# Antibody Fv design against a DUF192 domain-containing protein

Target, a DUF192 domain-containing protein: MMKTSFLFGLFLLLAGCQTTPHQVSINEVTFQVSLAEDDNSRAMGLMYKKSLPPDAGMLFIFPDSRPRAFWMKNTLIPLDILYFNHNKILVSIQADVPPCRNTTSRCPNYPSEKPAQYVLEINAGLADKYGFKVGDELILDLKK

Starting Fv: VH: QVQLQQSGAELVKPGASVKLSCKASGYNFIAHPMNWVRQRPEQGLEWIGWIFPLVGETQYNEKFKGKATLTTDTSSSTAYMQLSRLTSEDSAVYFCAREDEDFVDDYWGQGTLVTVSA VL: DIVMTQSPATLSVTPGDRVSLSCRASQSIGISVHWYQQKSHESPRLLIKYASFLQSGIPSRFSGSGSGSDFTLSINSVEPEDVGVYYCQNNYFDEITFGAGTKLELK

Computed backbone of the complex, before any changes:
């Protein structure tokens, strides 16, 4: 039955067509996240992304807990950067970090100030909107 | 293990150019900015500039704009610095240093001595 | 530009001494200061990043402290192999600058 479909050609329009990505939660607020778990993906981050859905983000996973620093090089949207220690406790927030499109000067660094192992990037303003604060726990629900 | 192997000493005449190399191994070359630093005899460290191989972008200390040119060859994991219009004030040791993921220079090359002599 | 001022310029010590090296930034830079050691005829070596975090493989007699604009590198019992020049480096925001260095030498 191709109607099923008012079809499409393949167009089958798939309900829920995106498989559920990895998820994280803070204070029962859930984000759908892509993962950055190796040097390449962590270095690329959200570079060149023109938008990020309100419930989406990127989770950076490091092999150990150390002081971190992030920048917004070639990041086109403003972000909140949330740093979590090895126990998945929020230790530092860099809120409302502006885009940086510098090509001939260095983009600013935004350090964690405390050791961190997990870093969550989400749209700017959401940490304030949801009242995230130092001490809040990151809950991971990662697929596979 | 991270290693940065720099090219050998250079003896050059005033007005000439030289191209120094820094071959990286033991890490993902494109994911880490590479800094270049000058140290003149009996003097401190001067930051020259850096290059981020992932996107090929550079930044220079204003003192070195027009003097230094940074490039990379990602297929050989090698960073280069060309120094042009050399004078005796450019005689120094030149270091490459890679940044870790937190933008701190955790590994340094052994340095390349450049001597500018008539 | 952010100026990093190191003092003293030279420090003469006896092995076993406890020493402190000062680095002052011309503005608040949070914890964005890093310490390097350069022994004679060697490359610089990272000791401490972000004011107080000891790099792996560096002896525990080295420590760092401070935030804002005043930073200290401490060696709690100097050993002969600690002779060299110590540099602080700022990478606050979009800048990279070094201090002039403190030379540590034996009496």

Every structure and binding outcome here is a computed prediction, with no affinity measurement behind it.

## Design 1: H:H32F

The edit replaces H:His32 in CDR-H1, which hydrogen-bonds to target Asp39. (H: and L: mark the binder's heavy and light chains, unprefixed residues are the target's, and each chain is numbered sequentially.)

Predicted binding is about the same, so the starting Fv remains the current lead. H:Phe32 rests against Asp39 without the hydrogen bond, which suggests that this bond contributes little.

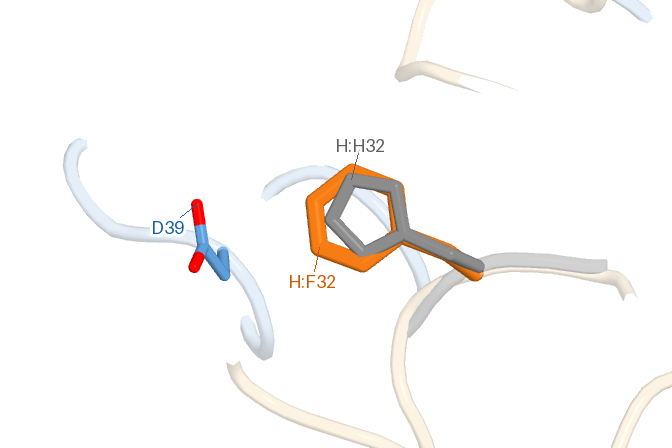
H:H32F beside Asp39, with the old side chain in gray, the new one in orange and the target in blue. Throughout, dashed lines are the polar contacts of just the one model drawn; the description keeps to bonds found in a majority of the models.

## Design 2: H:L54I and H:V55I

In CDR-H2, H:Leu54 lies against Ala43 and Met44, while H:Val55 only grazes Met47, Tyr48, Lys73 and Asn74. With isoleucine at both positions, the modelled interaction gets stronger, and this becomes the current lead.

H:Ile54 keeps the leucine's partners and adds Asn40. The larger H:Ile55 settles against Met47 and Lys73, and nearby H:Glu57 gains a hydrogen bond to Asn74. Better filling of this methionine-rich surface is the likely reason, though neither edit can be credited alone.

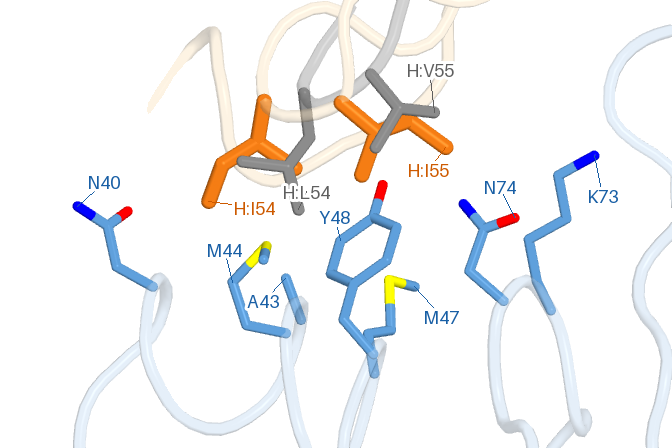
H:L54I and H:V55I with target Asn40, Ala43, Met44, Met47 and Lys73.

## Design 3: L:Y92I

L:Tyr92 in CDR-L3 meets Asn109 through a hydrogen bond between their backbones. The isoleucine version is superior by the score and is carried forward.

L:Ile92 makes the same bond, and elsewhere H:Gln59 loses its contact with Thr104. The contacts do not explain the gain.

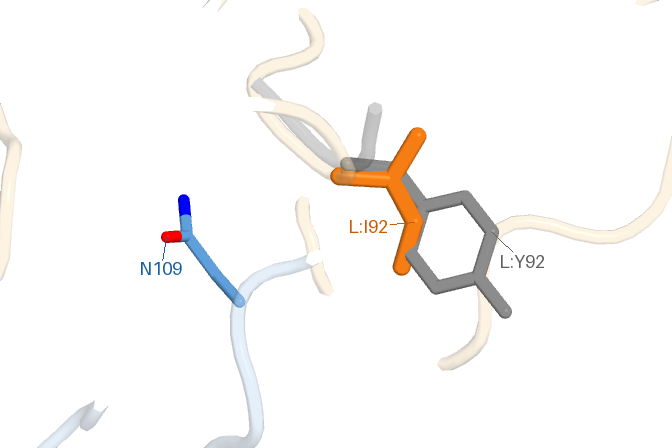
L:Y92I with target Asn109.

## Design 4: H:E99R, H:E101F and H:D105L

These edits remove three acids from CDR-H3. In the current lead, H:Glu99 and H:Asp105 have no consistent target partner. H:Glu101 touches Phe62 and forms a salt bridge with Arg42, but also sits near the negative charge of Asp39. The design is predicted to bind better and takes over as the current lead.

H:Phe101 fits against Asp39, Arg42, Ala43 and Phe62, and its backbone hydrogen-bonds to that of Ala69. H:Arg99 reaches Trp71, while H:Leu105 still makes no lasting contact. H:Asp100 gains a salt bridge with Arg66 as H:Asp102 lets go of Arg68 and Ala69. Exchanging charge repulsion for aromatic packing plausibly helps, as might placing a cation by the tryptophan ring, but the contributions cannot be separated.

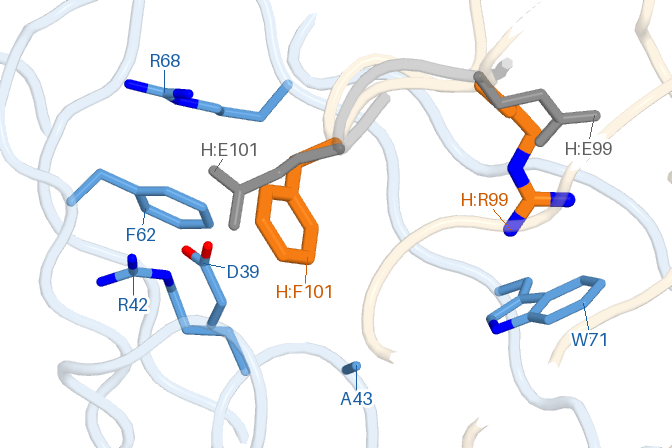
H:E101F and H:E99R with target Asp39, Arg42, Ala43, Phe62, Arg68 and Trp71.

## Design 5: L:F93V and L:E95P

In CDR-L3, L:Phe93 lies against Arg106 and Pro108, with a backbone hydrogen bond to Asn109. L:Glu95 contacts Arg106 and pairs with its charge. Substituting valine and proline leaves predicted binding essentially level, and neither edit is kept.

L:Val93 retains both packing partners without the hydrogen bond, and L:Pro95 only brushes Arg106. In CDR-H3, the salt bridge from H:Asp100 to Arg66 gives way to one from H:Asp102 to Arg68. The lost interactions may be minor, or offset by the new ones.

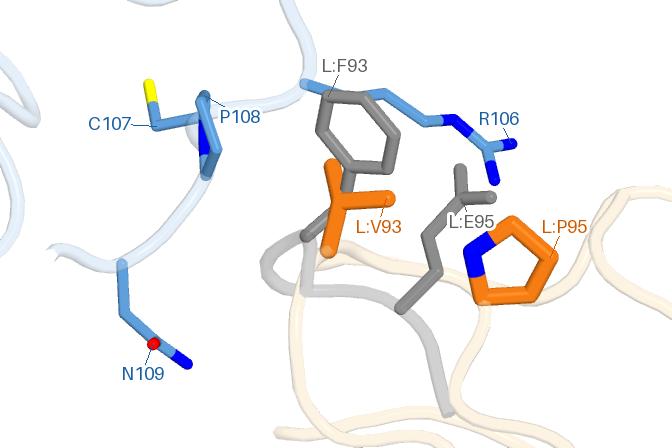
L:F93V and L:E95P with target Arg106, Cys107, Pro108 and Asn109.

## Design 6: L:F93V

Here valine alone replaces L:Phe93, the neighbor of Arg106, Pro108 and Asn109. The modelled interaction is about as strong as before, and the current lead stands.

L:Val93 again touches Arg106 and Pro108 and lacks the bond to Asn109. The salt bridge from framework residue L:Asp1 to Arg106 also disappears. A small nonpolar side chain appears sufficient against this target loop.

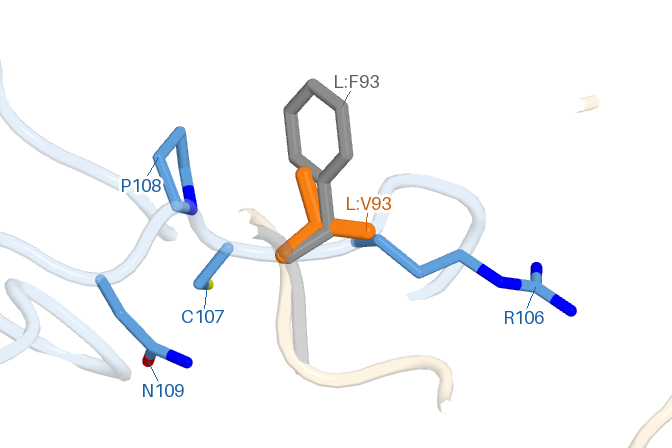
L:F93V beside the target stretch from Arg106 to Asn109.

## Design 7: H:F103L

H:Phe103 in CDR-H3 nestles among Ala69, Phe70, Trp71 and Asn109. With leucine there, the design is comparable by the score, and phenylalanine stays.

H:Leu103 keeps all these partners except Trp71, while H:Phe101 loses its backbone bond to Ala69. Hydrophobic bulk seems to serve here even without an aromatic ring.

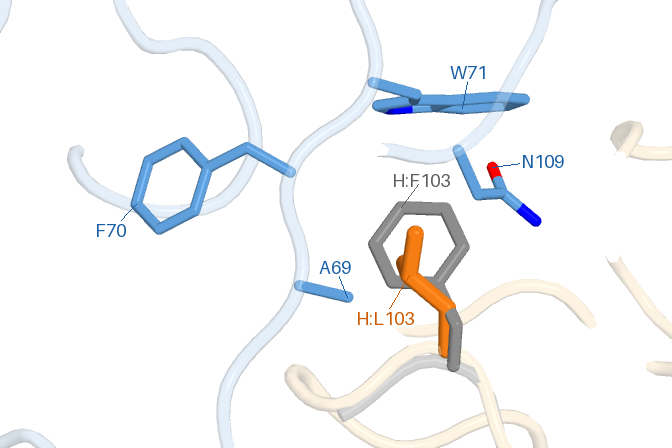
H:F103L with target Ala69, Phe70, Trp71 and Asn109.

## Design 8: H:I54H, L:F93Y and L:D94Q

H:Ile54 covers Asn40, Ala43 and Met44, and L:Phe93 meets Arg106, Pro108 and Asn109. Next to it, L:Asp94 touches Trp71, Arg106 and Cys107, hydrogen-bonding to the Cys107 backbone through both its own backbone and its side chain. Changing all three makes the modelled interaction weaker, so the edits are dropped.

H:His54 bonds to the Asn40 backbone but leaves Ala43. L:Tyr93 preserves the packing and loses the bond to Asn109. L:Gln94 gains a bond to Asn109, yet gives up packing with Arg106 and Cys107 and the backbone-to-backbone bond. Poorer nonpolar cover of the target helix or a looser fit at Cys107 could each be responsible.

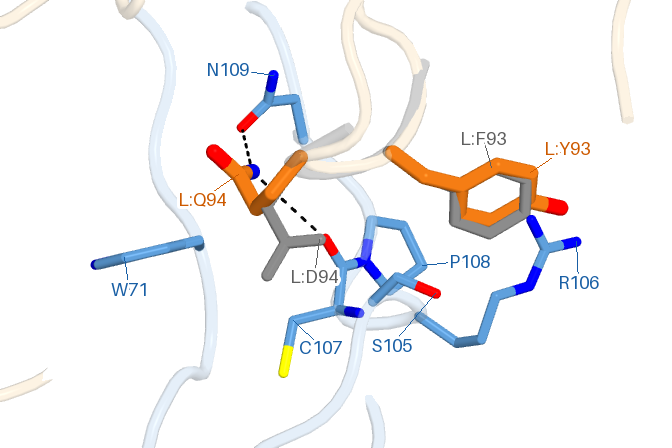
L:D94Q and L:F93Y with target Trp71 and Ser105 through Asn109.

## Design 9: L:I92Y

This edit restores the original tyrosine in place of L:Ile92, whose backbone bonds to that of Asn109. Predicted binding hardly moves, and the current lead keeps isoleucine.

The backbone bond persists, although L:Asp1 and L:Glu95 lose their salt bridges with Arg106. The advantage of isoleucine in design 3 does not show here, so it may depend on the surrounding sequence.

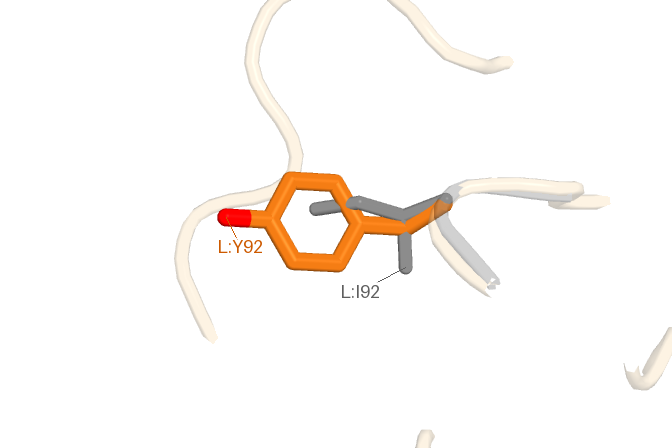
L:I92Y, with no target residue near enough to be drawn.

## Design 10: H:F103D

Aspartate replaces H:Phe103 at its seat against Ala69, Phe70, Trp71 and Asn109. This design is predicted to bind worse and is set aside.

H:Asp103 touches only Asn109, to which it hydrogen-bonds. H:Phe101 loses its hold on Ala43 and Ala69, while H:Asp102 regains Arg68 and Ala69. Since leucine is tolerated, the likely cost is lost nonpolar packing, together with the penalty for drawing a charge out of water onto a hydrophobic patch.

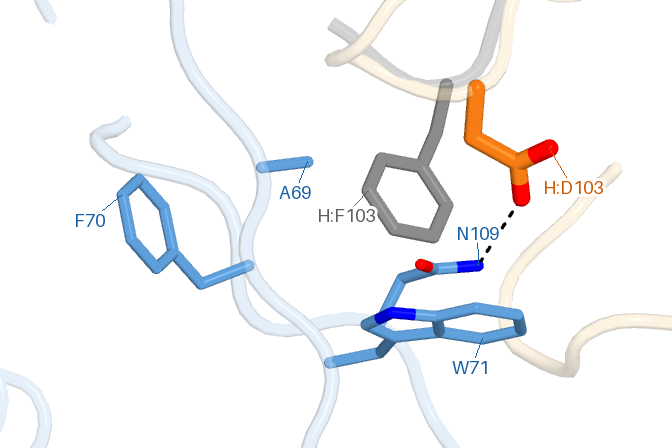
H:F103D with target Ala69, Phe70, Trp71 and Asn109.

## Design 11: H:I30P, H:A31M and L:Y50V

In CDR-H1, H:Ile30 touches Asn40 and H:Ala31 touches Asp39. In CDR-L2, L:Tyr50 rests on Pro111. Together the edits prove inferior by the score, leaving the current lead in place.

H:Met31 spreads over Asp39, Asn40 and Ala43, but H:Pro30 has no stable partner, and L:Val50 contacts Pro67 instead of Pro111. H:Asn28 loses both Asp39 and Asn40, and H:Ile54 also parts from Asn40. Proline's rigidity or methionine's bulk may unsettle CDR-H1 against the helix, though the light-chain edit could also contribute.

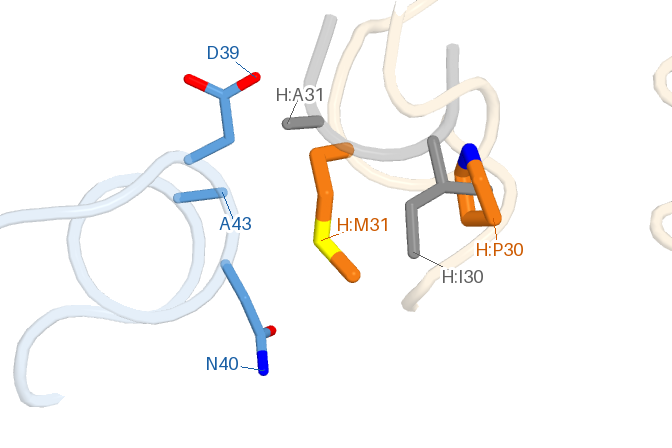
H:A31M and H:I30P with target Asp39, Asn40 and Ala43.

## Design 12: H:D102F and L:D94L

H:Asp102 in CDR-H3 only skims Pro67, Arg68 and Ala69, whereas L:Asp94 sits against Trp71, Arg106 and Cys107 and bonds to the Cys107 backbone. With both made hydrophobic, the modelled interaction gets weaker, and neither edit is retained.

H:Phe102 lies along Arg66, Pro67 and Arg68, while the salt bridge from H:Asp100 to Arg66 is lost. L:Leu94 touches Trp71, Ser105 and Cys107 without hydrogen-bonding to them. As in design 8, disturbed bonding to Cys107 is a plausible cause, but neither design isolates it.

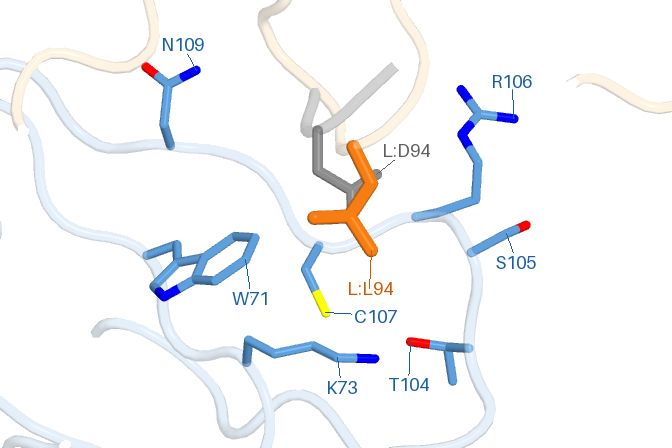
L:D94L with target Trp71, Ser105, Arg106, Cys107 and their neighbors.

## Design 13: L:E95W

Tryptophan replaces L:Glu95, which lies against Arg106 and forms a salt bridge with it. There is no clear change in predicted binding, so glutamate stays.

L:Trp95 keeps the contact without the charge pairing. Together with the proline in design 5, this suggests that the salt bridge is dispensable.

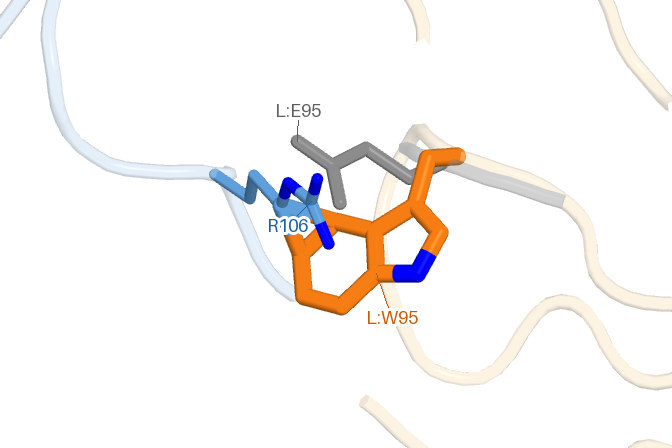
L:E95W with target Arg106.

## Design 14: H:N28S

H:Asn28 in CDR-H1 touches Asp39 and hydrogen-bonds to Asn40. By the score, the serine version is on a par with the current lead, and it is not adopted.

H:Ser28 preserves the bond to Asn40 and leaves Asp39, which H:His32 now contacts. Either small polar side chain seems able to serve.

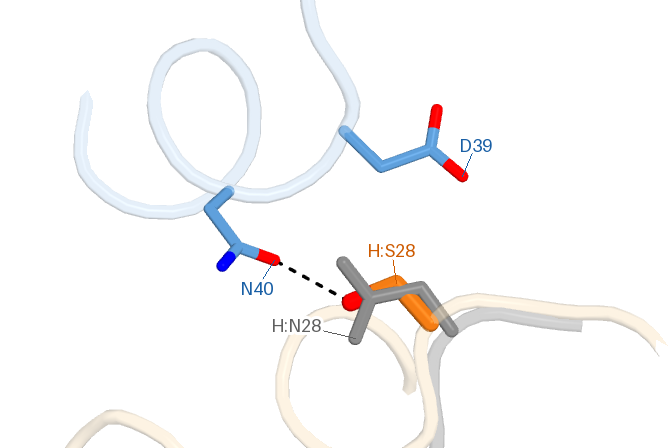
H:N28S with target Asp39 and Asn40.

## The final design

Design 4 is the best overall and is predicted to bind far better than the starting Fv. It carries H:L54I, H:V55I, H:E99R, H:E101F, H:D105L and L:Y92I.

Final Fv: VH: QVQLQQSGAELVKPGASVKLSCKASGYNFIAHPMNWVRQRPEQGLEWIGWIFPIIGETQYNEKFKGKATLTTDTSSSTAYMQLSRLTSEDSAVYFCARRDFDFVLDYWGQGTLVTVSA VL: DIVMTQSPATLSVTPGDRVSLSCRASQSIGISVHWYQQKSHESPRLLIKYASFLQSGIPSRFSGSGSGSDFTLSINSVEPEDVGVYYCQNNIFDEITFGAGTKLELK

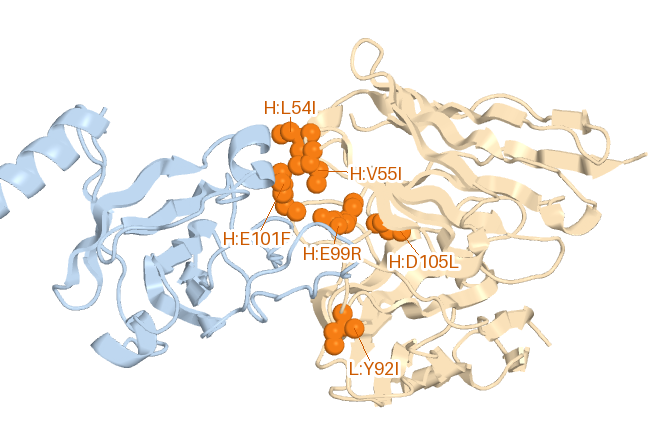
The whole final complex, with the target in pale blue, the binder in pale orange and the side chains that differ from the start as orange spheres.

## What this target wants from a binder

The predictions favor nonpolar heavy-chain contacts over the helix around Ala43 and the patch from Ala69 to Trp71. H:Ile54 and H:Ile55, favored as a pair, cover Ala43, Met44 and Met47. H:Phe101 by Phe62 and H:Arg99 by Trp71 belong to a less acidic CDR-H3, supported only as a set with H:Leu105. The clearest evidence for a single position is at H:Phe103, where leucine also serves and aspartate should be avoided.

Around this core, the predictions favor keeping L:Asp94 bonded to the Cys107 backbone and leaving H:Ile30, H:Ala31 and L:Tyr50 in place, although both preferences rest on combined edits. Asparagine or serine at H:28 supplies the hydrogen bond to Asn40.

There is more freedom at L:93, which accepts phenylalanine or valine, and at L:95, which needs no charge. L:92 contacts the target through its backbone and takes isoleucine or tyrosine in the final background. Individual salt bridges to Arg106 appear to matter little, while combinations that add bulk but disrupt hydrogen bonds to Asn40 or Cys107 are predicted to bind worse.